Researcher: How does a minibinder grip a site where exposed hydrophobic side chains lie among charged ones? It has to cover the first kind without burying the second unpaired. Our target is a TfoX-like protein from Microbacterium.

Target sequence: MPLSEAQGELTDRVRALLADEPDLEEKAMFGSRAFLLDEKIVVAVFRDASLLVRVHVEEAASLVLEPGASPAVMGPQRREMGPGWLLVDHDHLDDDTRLLFWLDAARDFRRGQG

Starting binder, 65 residues: LREILRRFRRAKRLILRVEAILNRQGENPEDKRAIQQMLMYPYLVVQPLEDYVERLRRRRRRRRQ

Co-folded model of the target and the binder:
């Protein structure tokens, strides 16, 4: 499957699973599809169809051990984006239960921030 | 603390404005992807900083007996 097609298909799945969130915004940014609450990114679908997820820093050490998860890195130097930014490989998101797990973690973070 | 948040939010908006201008310039796809990645990094780094400052402000407001 071409990467652009995989990005679009995952984006559609995220949109559907978050459809009942009031005030959710969806924007194209930096070649990705970002989903925002309160003008902050909660998840984003990258060009390679991986999922960027914002999580509680206190939970990041355990969440990073989930299948397909890793600290989010960026650029040719592969610098970490900071605590609480995780990346999830597309190959571990085929199951909507797994996708919803990550979307719930992101929503819990936003709700905990008030 | 409020001034710090205002400066962070302005920085994020400026990064998005730069991306919008560059998207209109018709750059070749390889250069465009490189520029997008270079802009995405600072944008994403600012969000945890905003979250930290907002947490400090909430702790100050909830000072009660």
């Amino acid at each position: 499957m071409p990467l652009s097609e995989a990005q679009g298909e995952l984006t559609d799945r995220v949109r559907a699973l978050l459809a009942d969130e009031p005030d959710l915004e969806e924007k194209a940014m930096f070649g990705s599809r970002a989903f925002l609450l309160d003008e902050k990114i909660v998840v984003a679908v990258f060009r390679d169809a991986s999922l960027l997820v914002r999580v509680h820093v206190e939970e990041a050490a355990s969440l990073v051990l989930e299948p397909g998860a890793s600290p989010a890195v960026m650029g040719p130097q592969r610098r970490e984006m900071g605590p609480g930014w995780l990346l999830v490989d597309h190959d571990h998101l085929d199951d909507d239960t797994r996708l919803l797990f990550w979307l719930d973690a992101a929503r819990d973070f936003r709700r905990g921030q008030g | 603390l409020r001034e710090i948040l205002r400066r962070f939010r302005r920085a994020k908006r400026l990064i998005l404005r730069v991306e919008a201008i560059l998207n209109r310039q018709g750059e070749n796809p390889e250069d465009k992807r490189a520029i997008q990645q270079m802009l995405m990094y600072p944008y994403l780094v600012v969000q945890p900083l905003e979250d930290y400052v907002e947490r400090l402000r909430r702790r100050r407001r909830r000072r009660r007996q």

Modeller: The structures here are computed, and every effect on binding is a judgement drawn from a predicted interface, not a measurement. Binder helix 1 touches target M29 and F30. Helix 2 runs across target F30, I41, M74, M81 and W85, and its acidic residues meet target K40 and R54. This design is our initial reference.

Researcher: What happens with Q37->N, V45->N and E50->N, all in binder helix 2?

Modeller: The modelled interface deteriorates sharply, leaving no reliable pose. In the reference, Q37 grazes target M74, V45 rests on target M81 and E50 lies against target K40. Asparagine is polar and a poor helix former, so both packing and the helix may suffer.

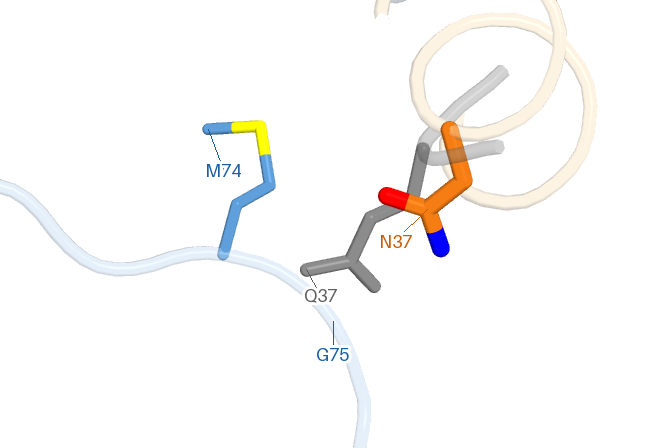
Q37->N laid onto the reference pose near target M74 and G75, with the old side chain gray, the new one orange and the target blue. Dashes in these pictures mark polar contacts in a single prediction; some don't hold up in repeat predictions, and the text doesn't count them.

Researcher: And E19->L, L44->M and E50->D?

Modeller: Binding is predicted to weaken greatly, with no dependable placement. Binder E19, in helix 1, normally hydrogen bonds to the target's F30 backbone, which a leucine side chain cannot do. L44 fits against target L52, M81 and W85, while aspartate shortens the reach toward target K40. Any of these could matter.

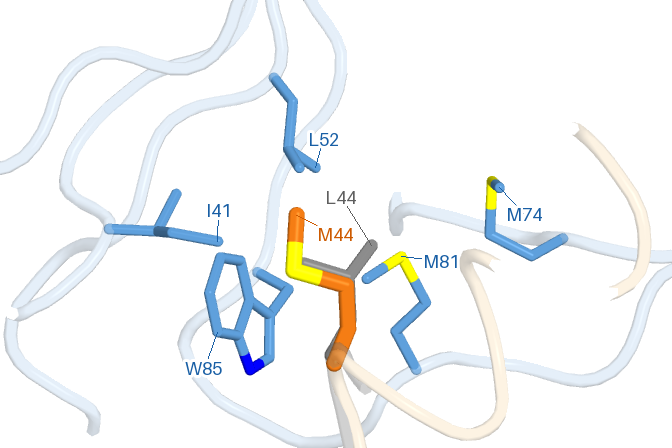
L44->M among target I41, L52, M74, M81 and W85.

Researcher: What about Y43->F with E50->L?

Modeller: This mutant is predicted to bind far more weakly, and its position is uncertain. Binder Y43 covers target M29, F30 and I41, and phenylalanine keeps the ring. Leucine removes a negative charge beside target K40, a plausible cost, though the changes aren't separated.

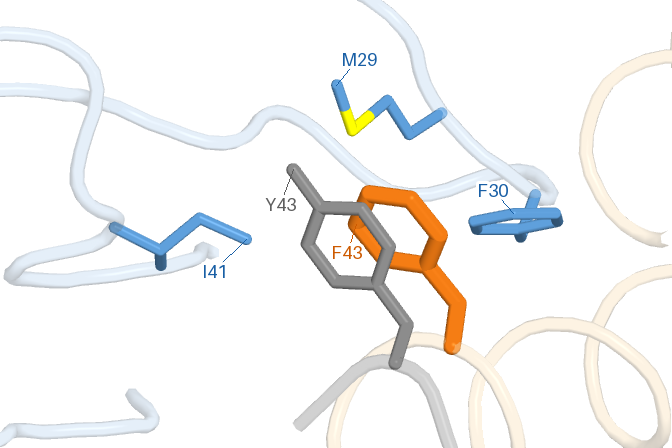
Y43->F beside target M29, F30 and I41.

Researcher: Suppose we combine M40->W, Y41->M, Y43->M and D51->W.

Modeller: The modelled interface deteriorates, and the pose shifts. Binder W40 reaches more of the target, including S32 and A44, but M41 lets go of target M81, and M43 retains only target F30. W51 gives up salt bridges to target K40 and R54. The extra bulk apparently doesn't repay those losses.

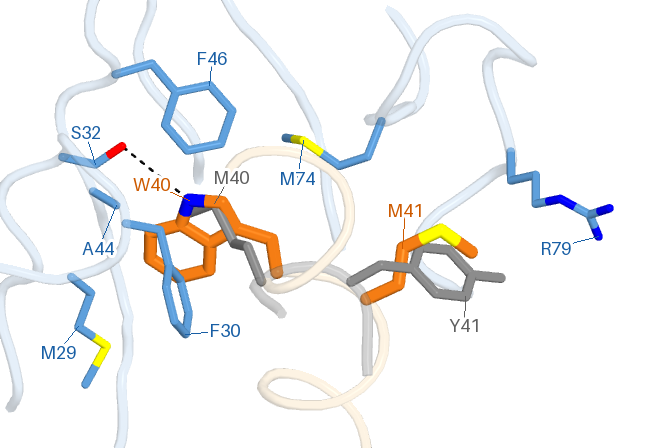
M40->W and Y41->M near target F30, F46, M74 and R79.

Researcher: How do I15->K and Q37->S fare?

Modeller: They are predicted to weaken binding severely, and no convincing pose emerges. Binder I15 normally leans on target F30, so lysine puts a charge by a hydrophobic ring. That seems likelier to matter than losing Q37's faint touch on target M74.

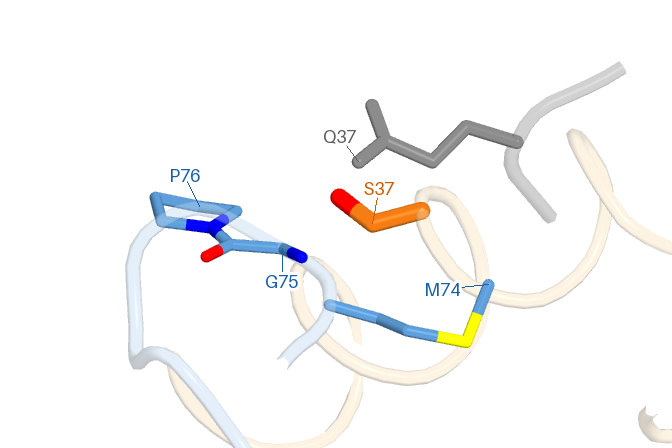
Q37->S near target M74, G75 and P76.

Researcher: Take M38->E together with Y43->F.

Modeller: The modelled interface improves, making this the reference. Binder F43 covers the same target M29, F30 and I41, and position 38 has no stable contact before or after. Elsewhere, binder R13 gains a salt bridge to target E39, while L44 gains target I41 but loses a backbone hydrogen bond to target W85. Since F43 is tolerated here, E50->L looks more suspect in the earlier pair.

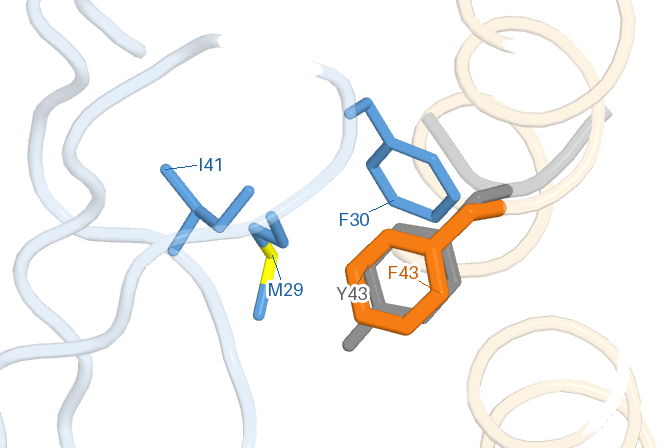
Y43->F against target M29, F30 and I41.

Researcher: From there, what of I15->M, Y41->F, F43->S and L44->M?

Modeller: Predicted binding becomes much weaker, without a trustworthy pose. All these positions pack against the target, including binder Y41 against target M74, R79 and M81. Serine is the most drastic change, probably leaving target M29, F30 and I41 poorly covered.

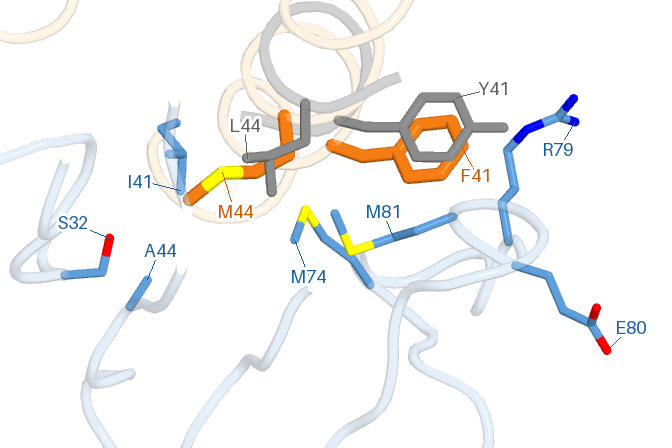
L44->M and Y41->F near target I41, M74, R79 and M81.

Researcher: And K12->R with I15->F, in helix 1?

Modeller: The pair is predicted to weaken binding. Binder R12 preserves lysine's hydrogen bond to the target's E39 backbone, but F15 only brushes target F30, where isoleucine sits snugly. The larger ring may simply fit less well.

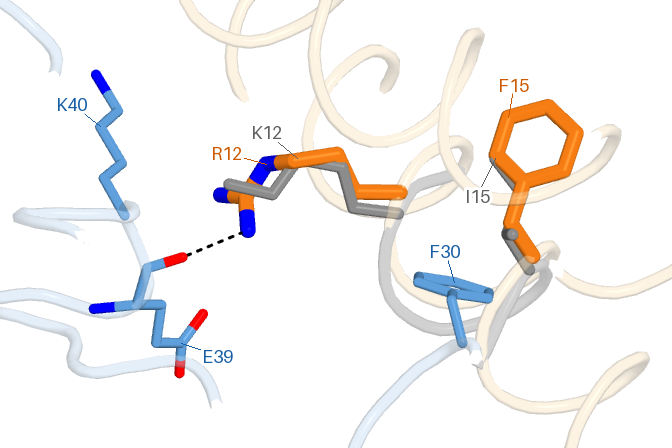
K12->R and I15->F near target F30, E39 and K40.

Researcher: What do E19->Y and L44->M do?

Modeller: The modelled interface deteriorates. Binder Y19 keeps its contacts and adds a hydrogen bond to the target's G31 backbone, but M44 loses target L52. Leucine's branched shape may suit this patch better, although L44->M never appears alone.

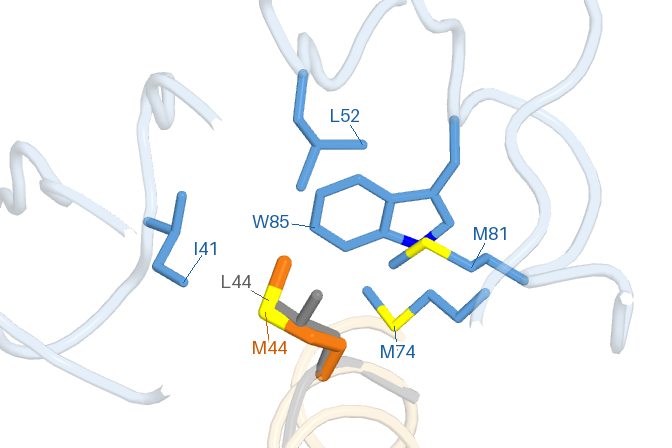
L44->M beside target I41, L52, M74, M81 and W85.

Researcher: How about F43->Y and P48->D?

Modeller: This mutant is predicted to bind more tightly and becomes the reference. Binder Y43 keeps the same partners. Where proline merely touches target R54 and W85, D48 forms a salt bridge with the arginine and a hydrogen bond with the tryptophan. Removing proline may also steady helix 2. Those gains plausibly outweigh the loss of binder K12's and R13's links to target E39.

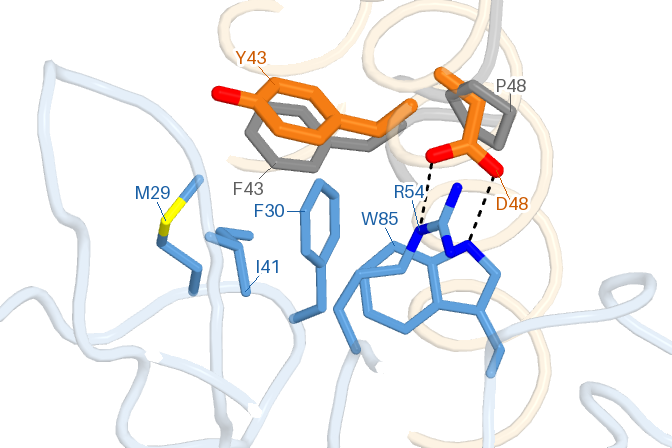
F43->Y and P48->D with target M29, F30, I41, R54 and W85.

Researcher: Now consider L16->V, D31->I, R33->N and Y43->F.

Modeller: The modelled interface improves, and all these changes carry forward. Binder R33 sits near a like charge, target R47, whereas N33 hydrogen bonds to it, so relief of repulsion is a reasonable inference. V16 only skims target M29 and F30, I31 makes no lasting contact, and F43 packs as tyrosine does. The links to target E39 also return.

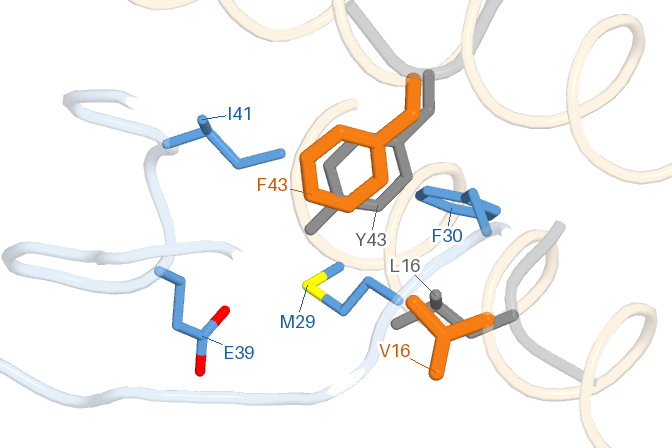
Y43->F and L16->V near target M29, F30, E39 and I41.

Researcher: What follows from D51->N and E54->S?

Modeller: A large weakening of binding is predicted. In the reference, binder D51 forms salt bridges with target K40 and R110, and E54 also pairs with that lysine. N51 still hydrogen bonds to target K40, but S54 loses contact. Neutral polar groups seem a poor substitute for charge here.

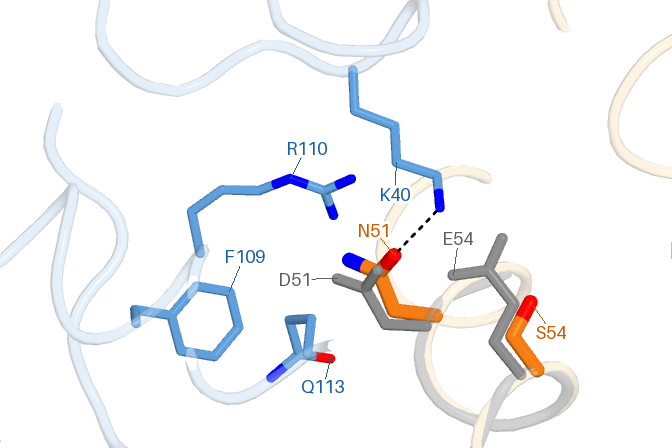
D51->N and E54->S near target K40, R110 and Q113.

Researcher: And F43->V, R55->L and R58->K?

Modeller: The modelled interface deteriorates greatly. Binder V43 holds target F30 but no longer reaches M29 or I41, suggesting it is too small. L55 loses arginine's hydrogen bond to target Q113, while K58 still bonds to the target backbone there. Helix 1 also loses contacts with target E39 and F30.

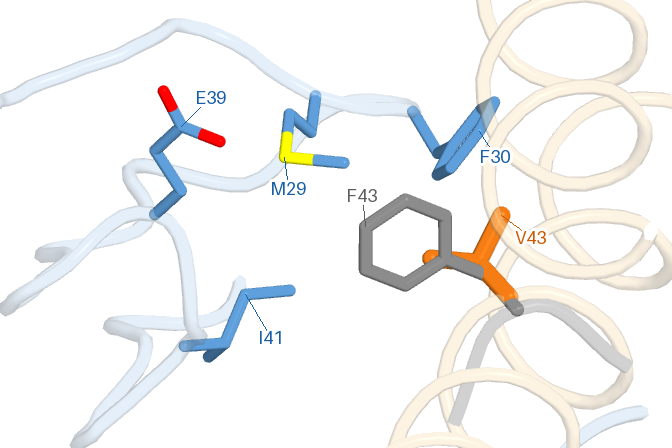
F43->V beside target M29, F30, E39 and I41.

Researcher: Where do E19->D, Q37->D and R61->A leave us?

Modeller: They are predicted to strengthen binding, giving a new reference. Binder D19 retains the hydrogen bond to the target's F30 backbone, and position 61 has no steady partner either way. D37 trades a hydrogen bond to the target's G75 backbone for a salt bridge with target R47. That pairing may explain the gain, despite some lost packing at binder M40 and L44.

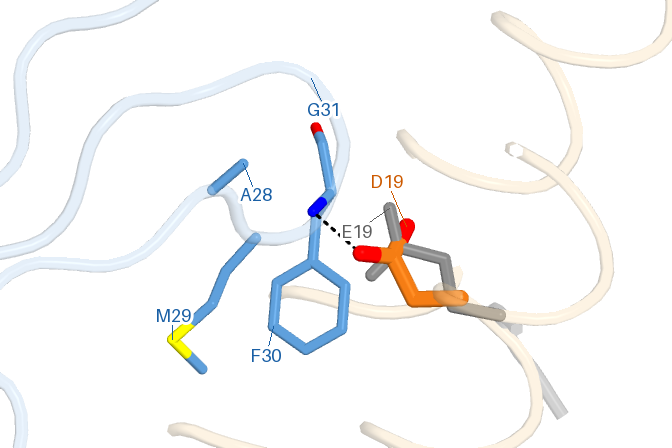
E19->D beside target A28, M29, F30 and G31.

Researcher: What about K12->M, R24->A and R55->A?

Modeller: This mutant is predicted to bind more weakly. Binder M12 cannot keep lysine's hydrogen bond to the target's E39 backbone, and A55 loses target Q113. Position 24 has no regular contact. Binder R9 finds salt bridges to target D38 and E39, but these apparently don't compensate, and binder E54 also parts from target K40.

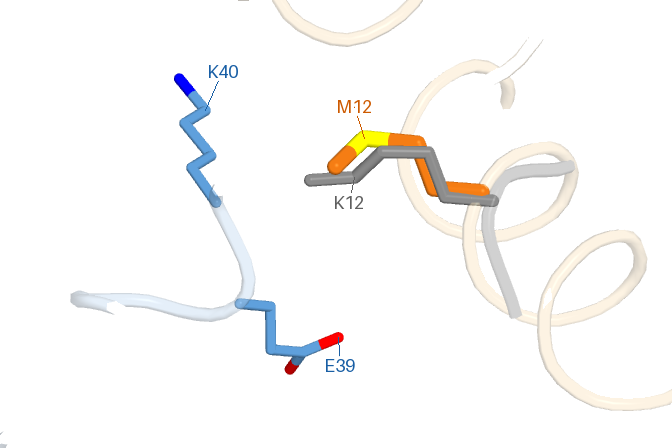
K12->M near target E39 and K40.

Researcher: Then R13->Y, L39->F and Q47->E?

Modeller: The modelled interface deteriorates markedly. Binder Y13 forfeits the salt bridge to target E39, while F39 stays on target F30. Binder E47 keeps glutamine's contacts with target K40 and I41 and adds a salt bridge to target R110. The lost bridge may contribute, but the contacts don't explain so large a drop.

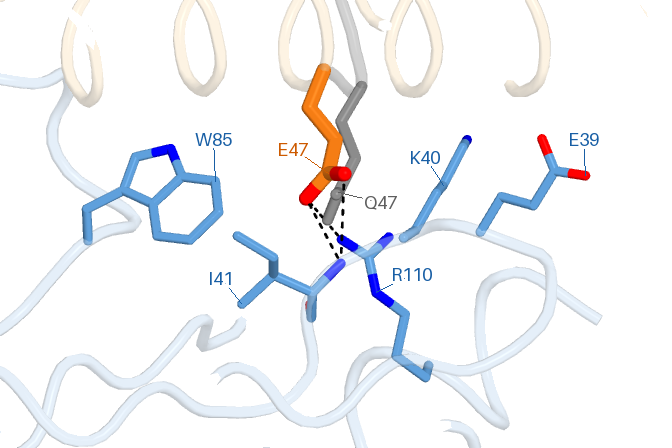
Q47->E among target E39, K40, I41, W85 and R110.

Researcher: And R13->K, D19->L and E50->H?

Modeller: Binding is predicted to weaken substantially. Binder K13 keeps its charge yet misses target E39, perhaps lacking arginine's reach. L19 loses target M29 and the hydrogen bond to the target's F30 backbone. H50 still touches target K40, but without a negative charge. The blame can't be assigned to one change.

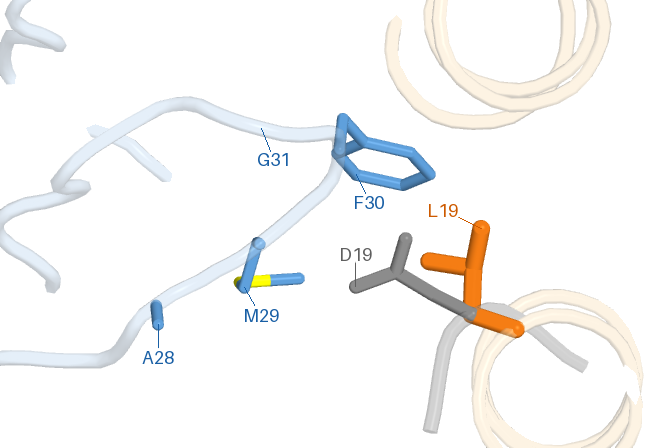
D19->L beside target A28, M29, F30 and G31.

Researcher: Which design comes out best overall?

Modeller: The reference that adds E19->D, Q37->D and R61->A. It also carries L16->V, D31->I, R33->N, M38->E, Y43->F and P48->D. Its interface is confidently modelled, and it is predicted to bind far more tightly than the start.

Final sequence: LREILRRFRRAKRLIVRVDAILNRQGENPEIKNAIQDELMYPFLVVQDLEDYVERLRRRRARRRQ

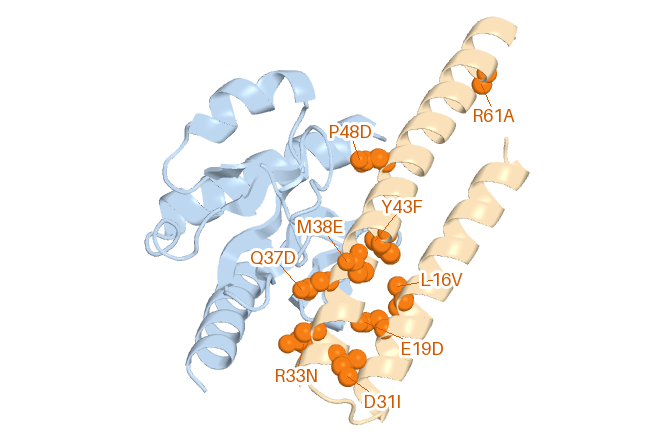
The final complex, with the target pale blue, the binder pale orange and side chains that differ from the start as orange spheres.

Researcher: So what does this target want from a binder?

Modeller: The predictions favor a hydrophobic centre with matched charges around it, though changes come in groups and individual roles remain inferences. Binder I15, L39 and M40 gather around target F30. Position 43 suits an aromatic ring, phenylalanine or tyrosine, spanning target M29, F30 and I41. Binder Y41 and L44 cover target M81, with the leucine also on target W85.

Around that centre, the predictions favor acids facing the target's basic residues: binder D37 by target R47, E38 by R79, D48 by R54, D51 by K40 and R110, and E50 and E54 by K40. Binder K12 and R13 suit target E39. An acid at binder 19 and glutamine at 47 hydrogen bond to the target backbone, while binder R55 and R58 hold target Q113.

They disfavor small side chains at binder 43, methionine at 44, leucine at 19 and a positive charge facing target R47. Every mutant that replaces binder E50, even with aspartate, or neutralizes D51 is predicted to bind more weakly, so the predictions favor keeping the acids around target K40.